# Designing a minibinder against Sm D2

How does a helical protein hold on to the face of a beta sheet where greasy and charged side chains lie side by side? That was the problem posed by Sm D2, a core protein of eukaryotic spliceosomes. Its site combined hydrophobic valine, methionine and phenylalanine with arginine, lysine and acidic residues.

Target sequence: MSRPMEEDAPSKNEEEEFSTGPLSVLMMSVKNNTQVLINCRNNKKLLGRVRAFDRHCNMVLENVREMWTEVPKTGKGKKKAQPVNKDRFISKMFLRGDSVIIVLRNPK

Starting binder, 76 residues: PREFPEEELEGFSSPLFKDMAYFLMNFAGELSEEKREEIYELLLDFLRRVRREGLSEEERVDRLEDFVVEIVEEYQ

Folding the sequences together gives this model.
Amino acid sequence: MSRPMEEDAPSKNEEEEFSTGPLSVLMMSVKNNTQVLINCRNNKKLLGRVRAFDRHCNMVLENVREMWTEVPKTGKGKKKAQPVNKDRFISKMFLRGDSVIIVLRNPK
Amino acid sequence: PREFPEEELEGFSSPLFKDMAYFLMNFAGELSEEKREEIYELLLDFLRRVRREGLSEEERVDRLEDFVVEIVEEYQ
């Protein structure tokens, strides 16, 4: 009996689920064409607009700025242990939901 | 309305590949019956082509990602 499965959830519970939590942030991005900030497990952050998503947080993103930090290691004994911020632009991408740690409205 | 024949995913071992294929099926399921059928036929043709081409799993994933993002762009 106990089938509160997210895939088979009653329709009214889906509306309530989308009004709170990370799925609501994704839905607002789709509806309002606004950016979200996504922290991913590979230590990258993604800033972009959500075009489509599912209840597992798989999504297609558009106009993505991917951001991360690197510590240079080819210094050959030079003391350059300072992290360097990196970014790149990705026009469209698929993001697997299990890579997602947290989804935030575009901060500050 | 007809369901996508999931046996067409047999032989693809990458979890990412399967997640993307299921994502597209879910996306299509939210559309009109006509558009859903169009996407299903495109996905079926895609899967049969990549199966024939002898690609690595990484190459298949790259191909499917491009396919998924293009379909979402076209049908959103």

The binder met the site mainly through its second and fourth helices. Each variant was made from the running best, and all mutations were in the binder. Every structure and verdict on binding here was computed, not measured.

Variant 1. p.Val69Gly + p.Glu73Tyr changed helix 4, where Val69 lay against target Val60, Lys92 and Met93, and Glu73 against Lys92. On this prediction, the pair would make binding much weaker. No reliable pose emerged. Glycine removes a hydrophobic side chain and tends to destabilize helices, though the tyrosine may also have contributed.

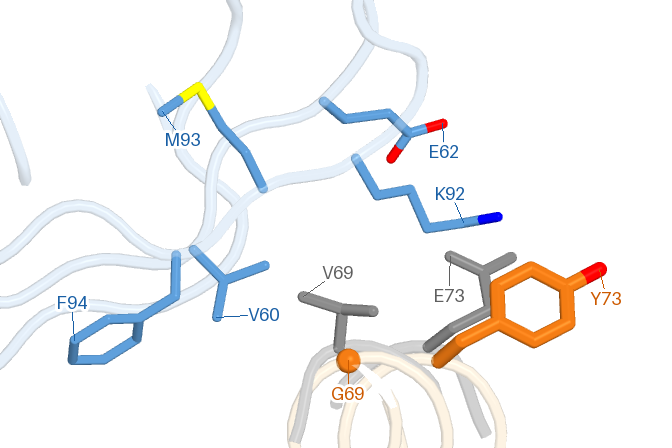
p.Val69Gly + p.Glu73Tyr overlaid on the earlier pose near target Val60, Lys92 and Met93, with old side chains gray, new ones orange and target residues blue. In every panel, a dashed line is a polar contact in that particular model; the text goes by what most predictions agree on, which may be fewer bonds.

Variant 2. p.Val72Asp + p.Gln76Asn replaced a valine touching target Ala52 and Val60 and the terminal glutamine beside target Arg51. With both in place, the binder was predicted to underperform the running best by far. Its placement was uncertain. Burying a carboxylate against nonpolar residues was a plausible cost, but neither mutation was tested alone.

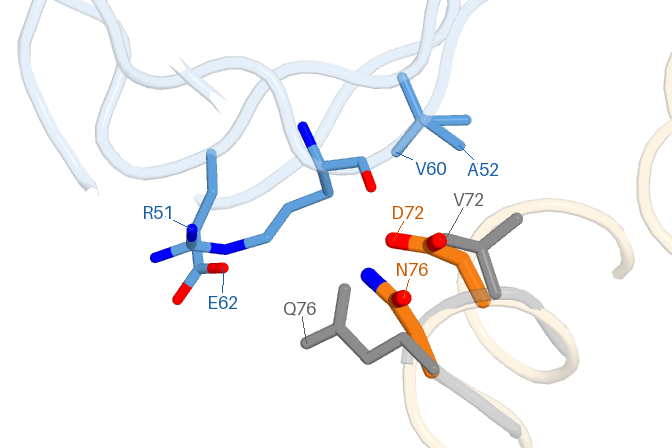
p.Val72Asp + p.Gln76Asn overlaid on the earlier pose, with target Arg51, Ala52 and Val60.

Variant 3. p.Phe23Val + p.Glu65Tyr altered both helices. Phe23 nestled among target Ala52, Phe53, Asp54, Asn58, Met59, Val60 and Phe94, while Glu65 touched Phe94 and hydrogen-bonded to its backbone. Set against the running best, this variant was a weaker predicted binder. It docked differently: Val23 reached only target Phe53, Asn58 and Phe94, and Tyr65 met Val60 and Lys92 and hydrogen-bonded to the Leu61 backbone. Valine probably left too much of the ring's space empty.

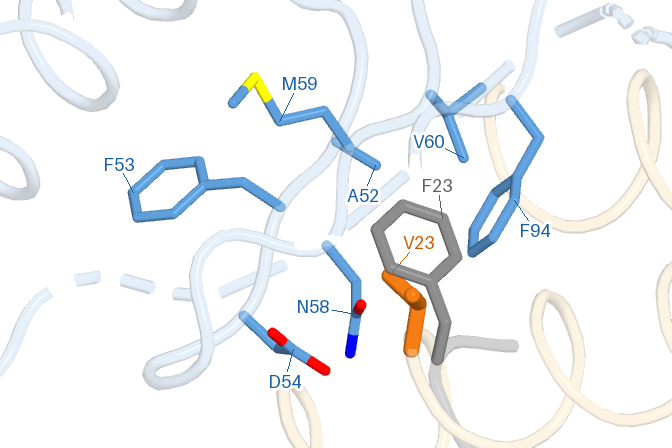
p.Phe23Val beside target Ala52, Phe53, Asn58, Val60 and Phe94.

Variant 4. p.Phe23Tyr added a hydroxyl to that same widely connected ring in helix 2. The computed effect on binding was strongly detrimental, and no convincing complex formed. The spot may have lacked room for the hydroxyl, or a partner to repay its loss of water.

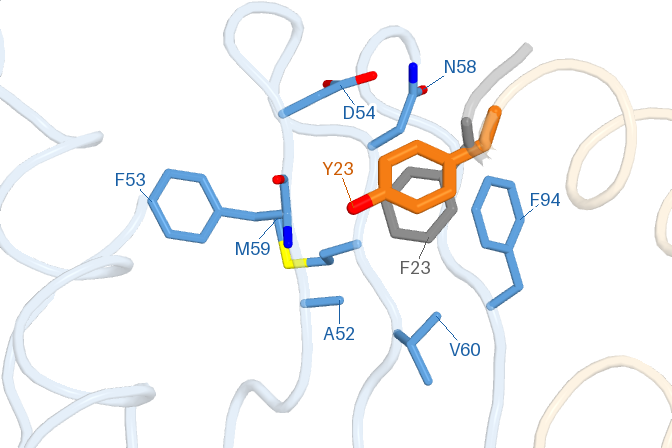
p.Phe23Tyr with target Phe53, Asp54, Asn58, Met59 and Phe94.

Variant 5. p.Asn26Val + p.Phe27Leu moved along helix 2, where Asn26 grazed target Phe53 and Asp54 and Phe27 rested on target Ala52. The prediction was for much weaker binding, with no dependable pose. Leucine may have covered the small alanine less well than a ring, or the branched valine may have strained the helix.

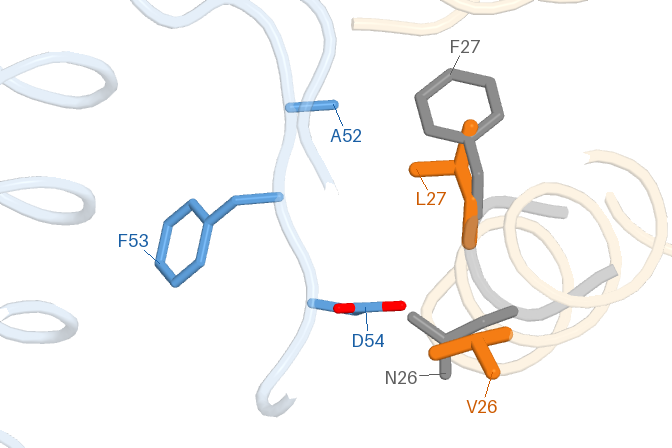
p.Asn26Val + p.Phe27Leu near target Ala52, Phe53 and Asp54.

Variant 6. p.Phe23Val, now alone, exchanged the ring between target Ala52, Val60 and Phe94 for a small branched side chain. The modelled binder fell far short of the running best and could not be placed reliably. This mutation was therefore damaging by itself, and Tyr65 may have softened the loss in variant 3 by supporting another pose.

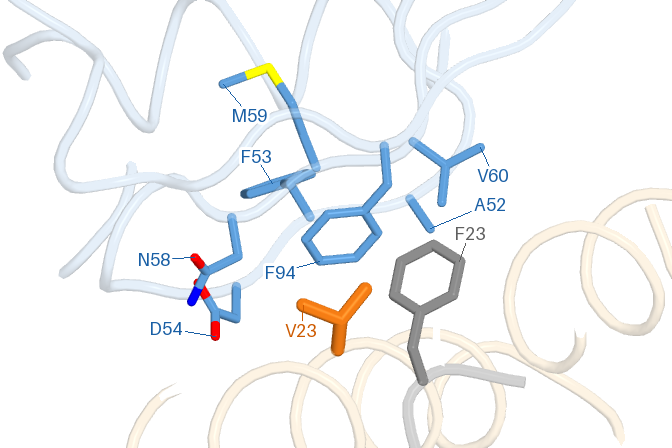
p.Phe23Val alone, among target Ala52, Phe53, Met59, Val60 and Phe94.

Variant 7. p.Gln76Trp put a large aromatic at the binder's C terminus, where glutamine had leaned on target Arg51. This variant was predicted to be a much weaker binder than the running best. Its pose was unresolved. Tryptophan can stack with arginine, but here its bulk may not have fitted.

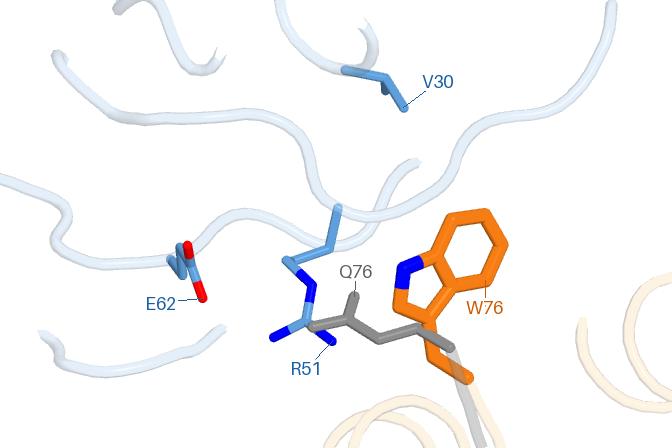
p.Gln76Trp near target Val30, Arg51 and Glu62.

Variant 8. p.Phe23Met offered a flexible hydrophobic chain in place of the ring that spanned target Ala52 to Phe94. The predicted effect was sharply unfavorable, again without a trustworthy pose. Since valine and tyrosine had also fared badly, the position seemed to need phenylalanine's flat, nonpolar shape.

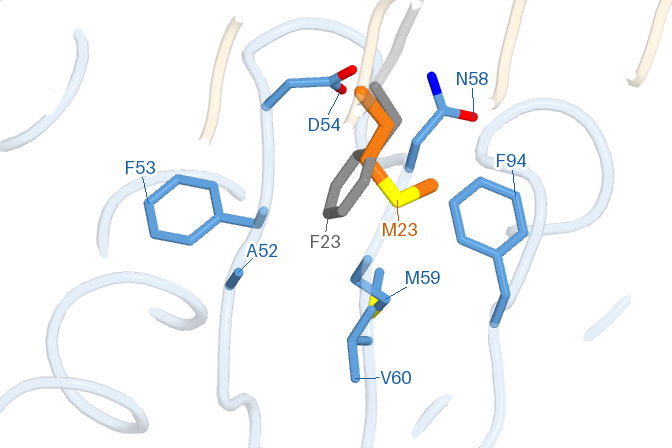
p.Phe23Met overlaid on the earlier pose, with target Ala52, Phe53, Val60 and Phe94.

Variant 9. p.Asp19Trp + p.Val69Gln replaced an aspartate that formed a salt bridge with target Arg96, close to the like-charged Asp98, and the valine over target Val60, Lys92 and Met93. On this prediction, binding would be far weaker. No clear docking emerged. Losing the ion pair and putting an amide on a greasy patch could each have hurt.

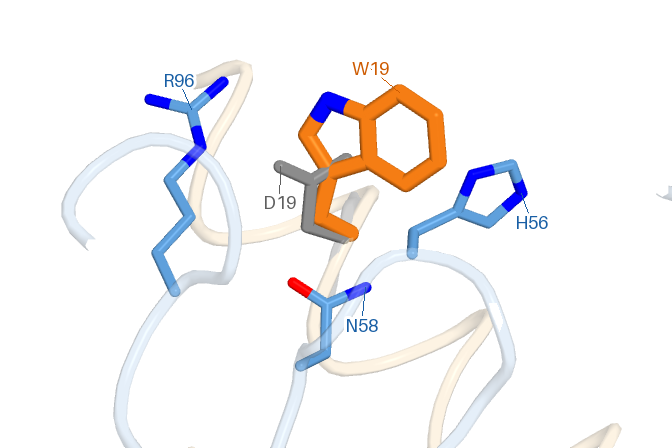
p.Asp19Trp overlaid on the earlier pose, with target His56, Asn58 and Arg96.

Variant 10. p.Pro15Glu + p.Glu74Lys changed a proline that only brushed target Arg96 and a glutamate with no lasting target contact. With these in place, the binder was expected to roughly match the running best. Glu15 still only brushed Arg96, and Lys74 stayed clear. Binder Val72 gained target Arg51, Leu16 lost target Phe94, and Asp19 no longer sat near target Asp98. Both mutated positions were probably too peripheral to matter much, and neither change was kept.

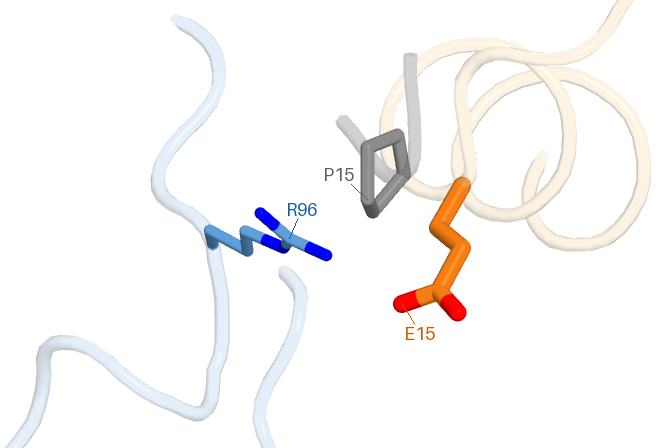
p.Pro15Glu beside target Arg96.

Variant 11. p.Glu73Asp shortened the acidic side chain lying against target Lys92. The variant was a stronger predicted binder and became the running best. Asp73 kept the Lys92 contact but also sat near target Glu62, which should repel it, so the contacts did not explain the gain.

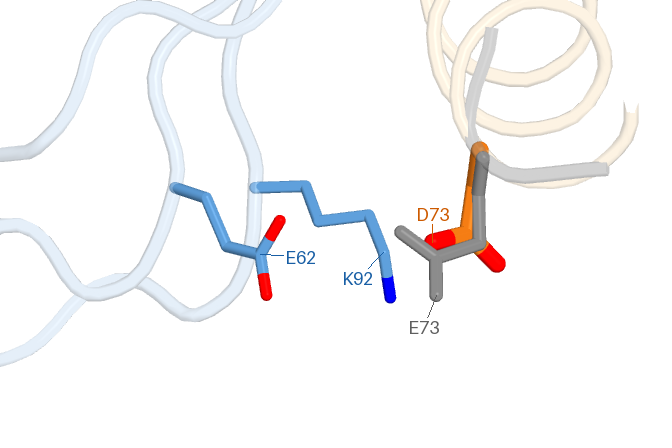
p.Glu73Asp with target Glu62 and Lys92.

Variant 12. p.Leu16Phe + p.Asn26Leu + p.Phe27Ile reworked helix 2. Leu16 touched target Arg96, Asn26 skimmed Phe53 and Asp54, and Phe27 covered Ala52. The modelled effect on binding was heavily detrimental. Phe16 reached target Phe94 as well as Arg96, Leu26 met Asp54, and Ile27 kept Ala52. On helix 4, Val68 gained target Phe94, but Glu65 lost its backbone hydrogen bond and Val69 lost target Val60. Reshaping one helix may have unsettled the other's fit.

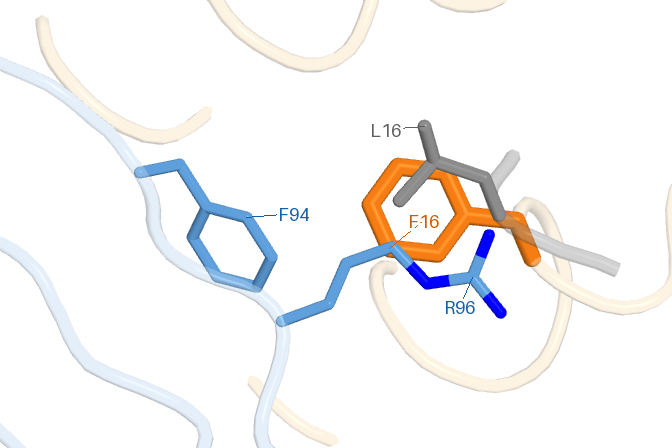
p.Leu16Phe with target Phe94 and Arg96.

Variant 13. p.Phe23Val + p.Asn26Arg combined removal of the central ring with a positive charge at a position that had lightly touched target Phe53 and Asp54. Binding was predicted to be much weaker, and the pose was indeterminate. Any attraction between the arginine and target Asp54 apparently could not make up for the missing ring.

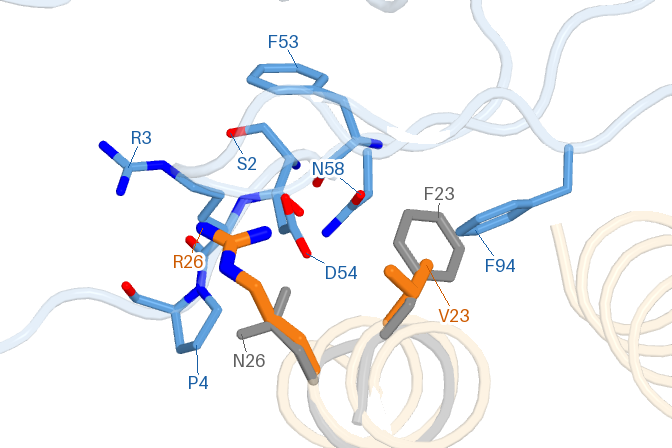
p.Phe23Val + p.Asn26Arg overlaid on the earlier pose, with target Phe53, Asp54, Asn58 and Phe94.

Variant 14. p.Asn26Val + p.Phe27Lys + p.Glu30Asp changed the asparagine bordering target Phe53 and Asp54, the ring on target Ala52, and a glutamate with no persistent contact. The resulting binder trailed the running best badly in the prediction. Val26 had no stable partner, Lys27 hydrogen-bonded to the target Phe53 backbone, and Asp30 grazed target Glu6. A hydrogen bond was perhaps a poor trade for nonpolar cover, although every variant that replaced Phe27 also replaced Asn26.

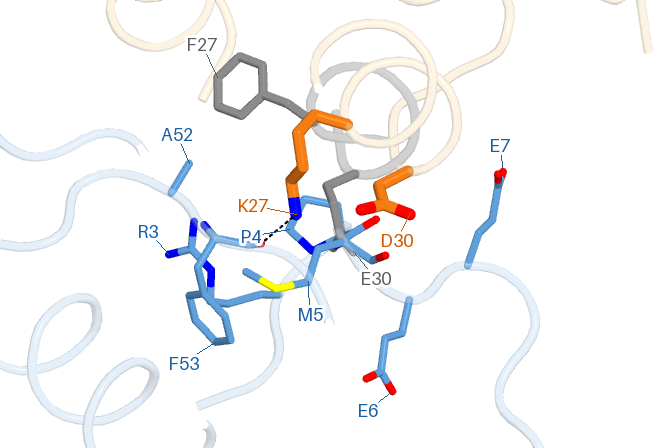
p.Phe27Lys + p.Glu30Asp with target Glu6, Ala52 and Phe53.

Variant 15. p.Met20Ile + p.Val69Ile + p.Asp73Leu altered the methionine on target Phe94, the valine then touching Val60 and Met93, and the aspartate beside Lys92 and Glu62. This variant was a stronger binder by computation, and all three mutations passed into the running best. Ile20 kept target Phe94, Ile69 contacted Lys92, Met93 and Phe94, and Leu73 lay against Arg51 and Lys92. Binder Val68 gained target Phe94 and Glu70 formed a salt bridge with target Lys92, while Glu65 lost its backbone hydrogen bond. Leucine may have helped by removing the repulsion with target Glu62 and covering the basic residues' hydrocarbon stems, but the credit could not be divided.

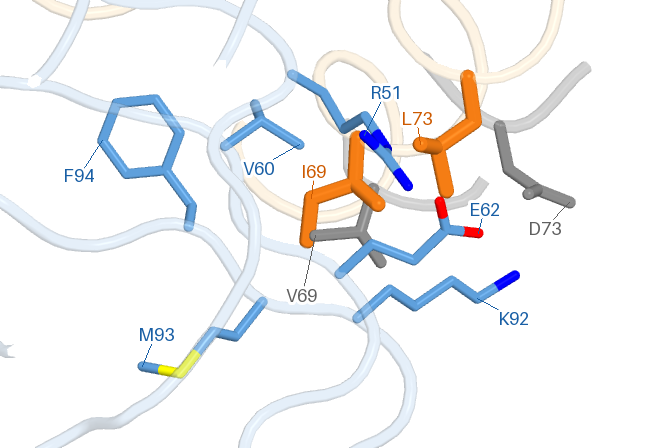
p.Val69Ile + p.Asp73Leu with target Arg51, Glu62, Lys92, Met93 and Phe94.

Variant 16. p.Glu65Tyr + p.Ile69Leu + p.Leu73Tyr rebuilt the face of helix 4. Glu65 had touched target Phe94, Ile69 the stretch from Lys92 to Phe94, and Leu73 Arg51 and Lys92. The computed effect was very unfavorable. The pose shifted: Tyr65 met target Val60, Lys92 and Met93 and hydrogen-bonded to the Leu61 backbone, Leu69 moved to Arg51 and Val60, and Tyr73 lost steady contact. Binder Leu16 and Asp19 gained target Phe94, and Asp62 paired with target Lys92, but Leu16 lost Arg96, Phe23 lost Met59 and Phe27 lost Ala52. Tyr65 had taken a similar position in variant 3, suggesting that it pulled the binder out of register.

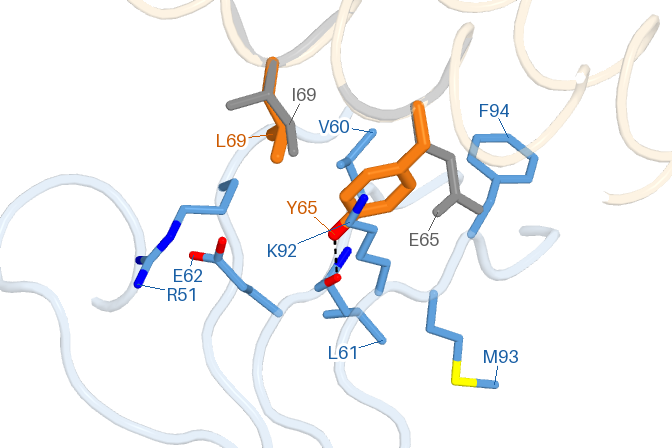
p.Glu65Tyr + p.Ile69Leu, with the old binder overlaid on the new pose, near target Arg51, Val60, Leu61 and Lys92.

Variant 17. p.Leu16Gln + p.Val61Tyr + p.Glu65Phe replaced the leucine on target Arg96, a valine without regular target contact, and the glutamate on target Phe94. On this prediction, the trio would weaken binding greatly. No credible pose was found. The new rings may have crowded the area around target Phe94, and glutamine may have been too polar at position 16.

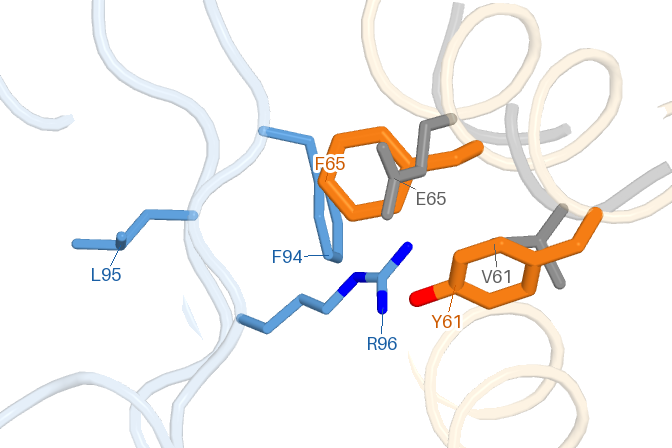
p.Val61Tyr + p.Glu65Phe overlaid on the earlier pose, with target Phe94, Leu95 and Arg96.

Variant 18. p.Met25Lys + p.Ile69Val changed a methionine with no consistent target contact and trimmed the isoleucine over target Lys92, Met93 and Phe94. With both in place, the binder was predicted to outperform the running best, and replaced it. Val69 kept those contacts and regained target Val60. Lys25 stayed off the target, and a like-charge approach between binder Glu30 and target Glu14 disappeared. A better fit for valine or that electrostatic relief could have explained the gain.

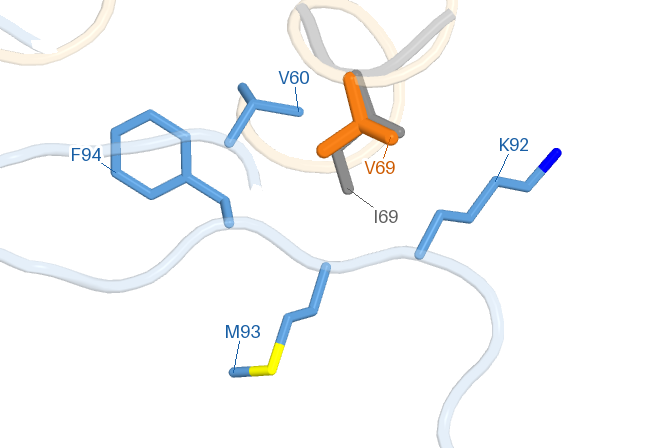
p.Ile69Val with target Val60, Lys92, Met93 and Phe94.

Variant 18 was the best design overall, with a confidently modelled interface and far better predicted binding than the start. Its net changes were p.Met20Ile + p.Met25Lys + p.Glu73Leu.

Final binder: PREFPEEELEGFSSPLFKDIAYFLKNFAGELSEEKREEIYELLLDFLRRVRREGLSEEERVDRLEDFVVEIVLEYQ

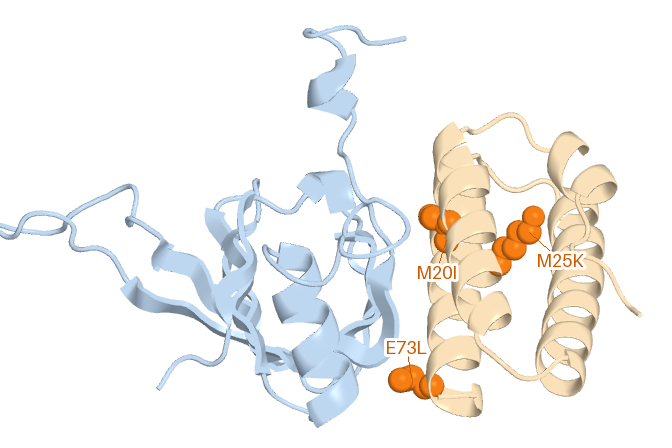
The final complex, with the target pale blue, the binder pale orange and side chains that differ from the start as orange spheres.

The predictions favored a binder anchored by Phe23, set between the target's Ala52 to Asp54, Asn58 to Val60, and Phe94. Valine, methionine and tyrosine were all poor substitutes. Around it they favored compact aliphatic side chains: Ile20 and Val68 on target Phe94, Val69 across Val60 and Lys92 to Phe94, and Val72 on Arg51, Ala52 and Val60. Phe27 covered target Ala52, though its contribution was never isolated.

At the charged rim, the preferred design laid Leu16 against target Arg96, Leu73 against Arg51 and Lys92, and Gln76 beside Arg51. Glutamates supplied the salt bridges, binder Glu65 to target Arg96 and Glu70 to Lys92. The predictions argued against tryptophan at binder position 76 and, on the less certain evidence of combined mutations, against aromatics at 65, tyrosine at 73, glycine or glutamine at 69, and aspartate at 72.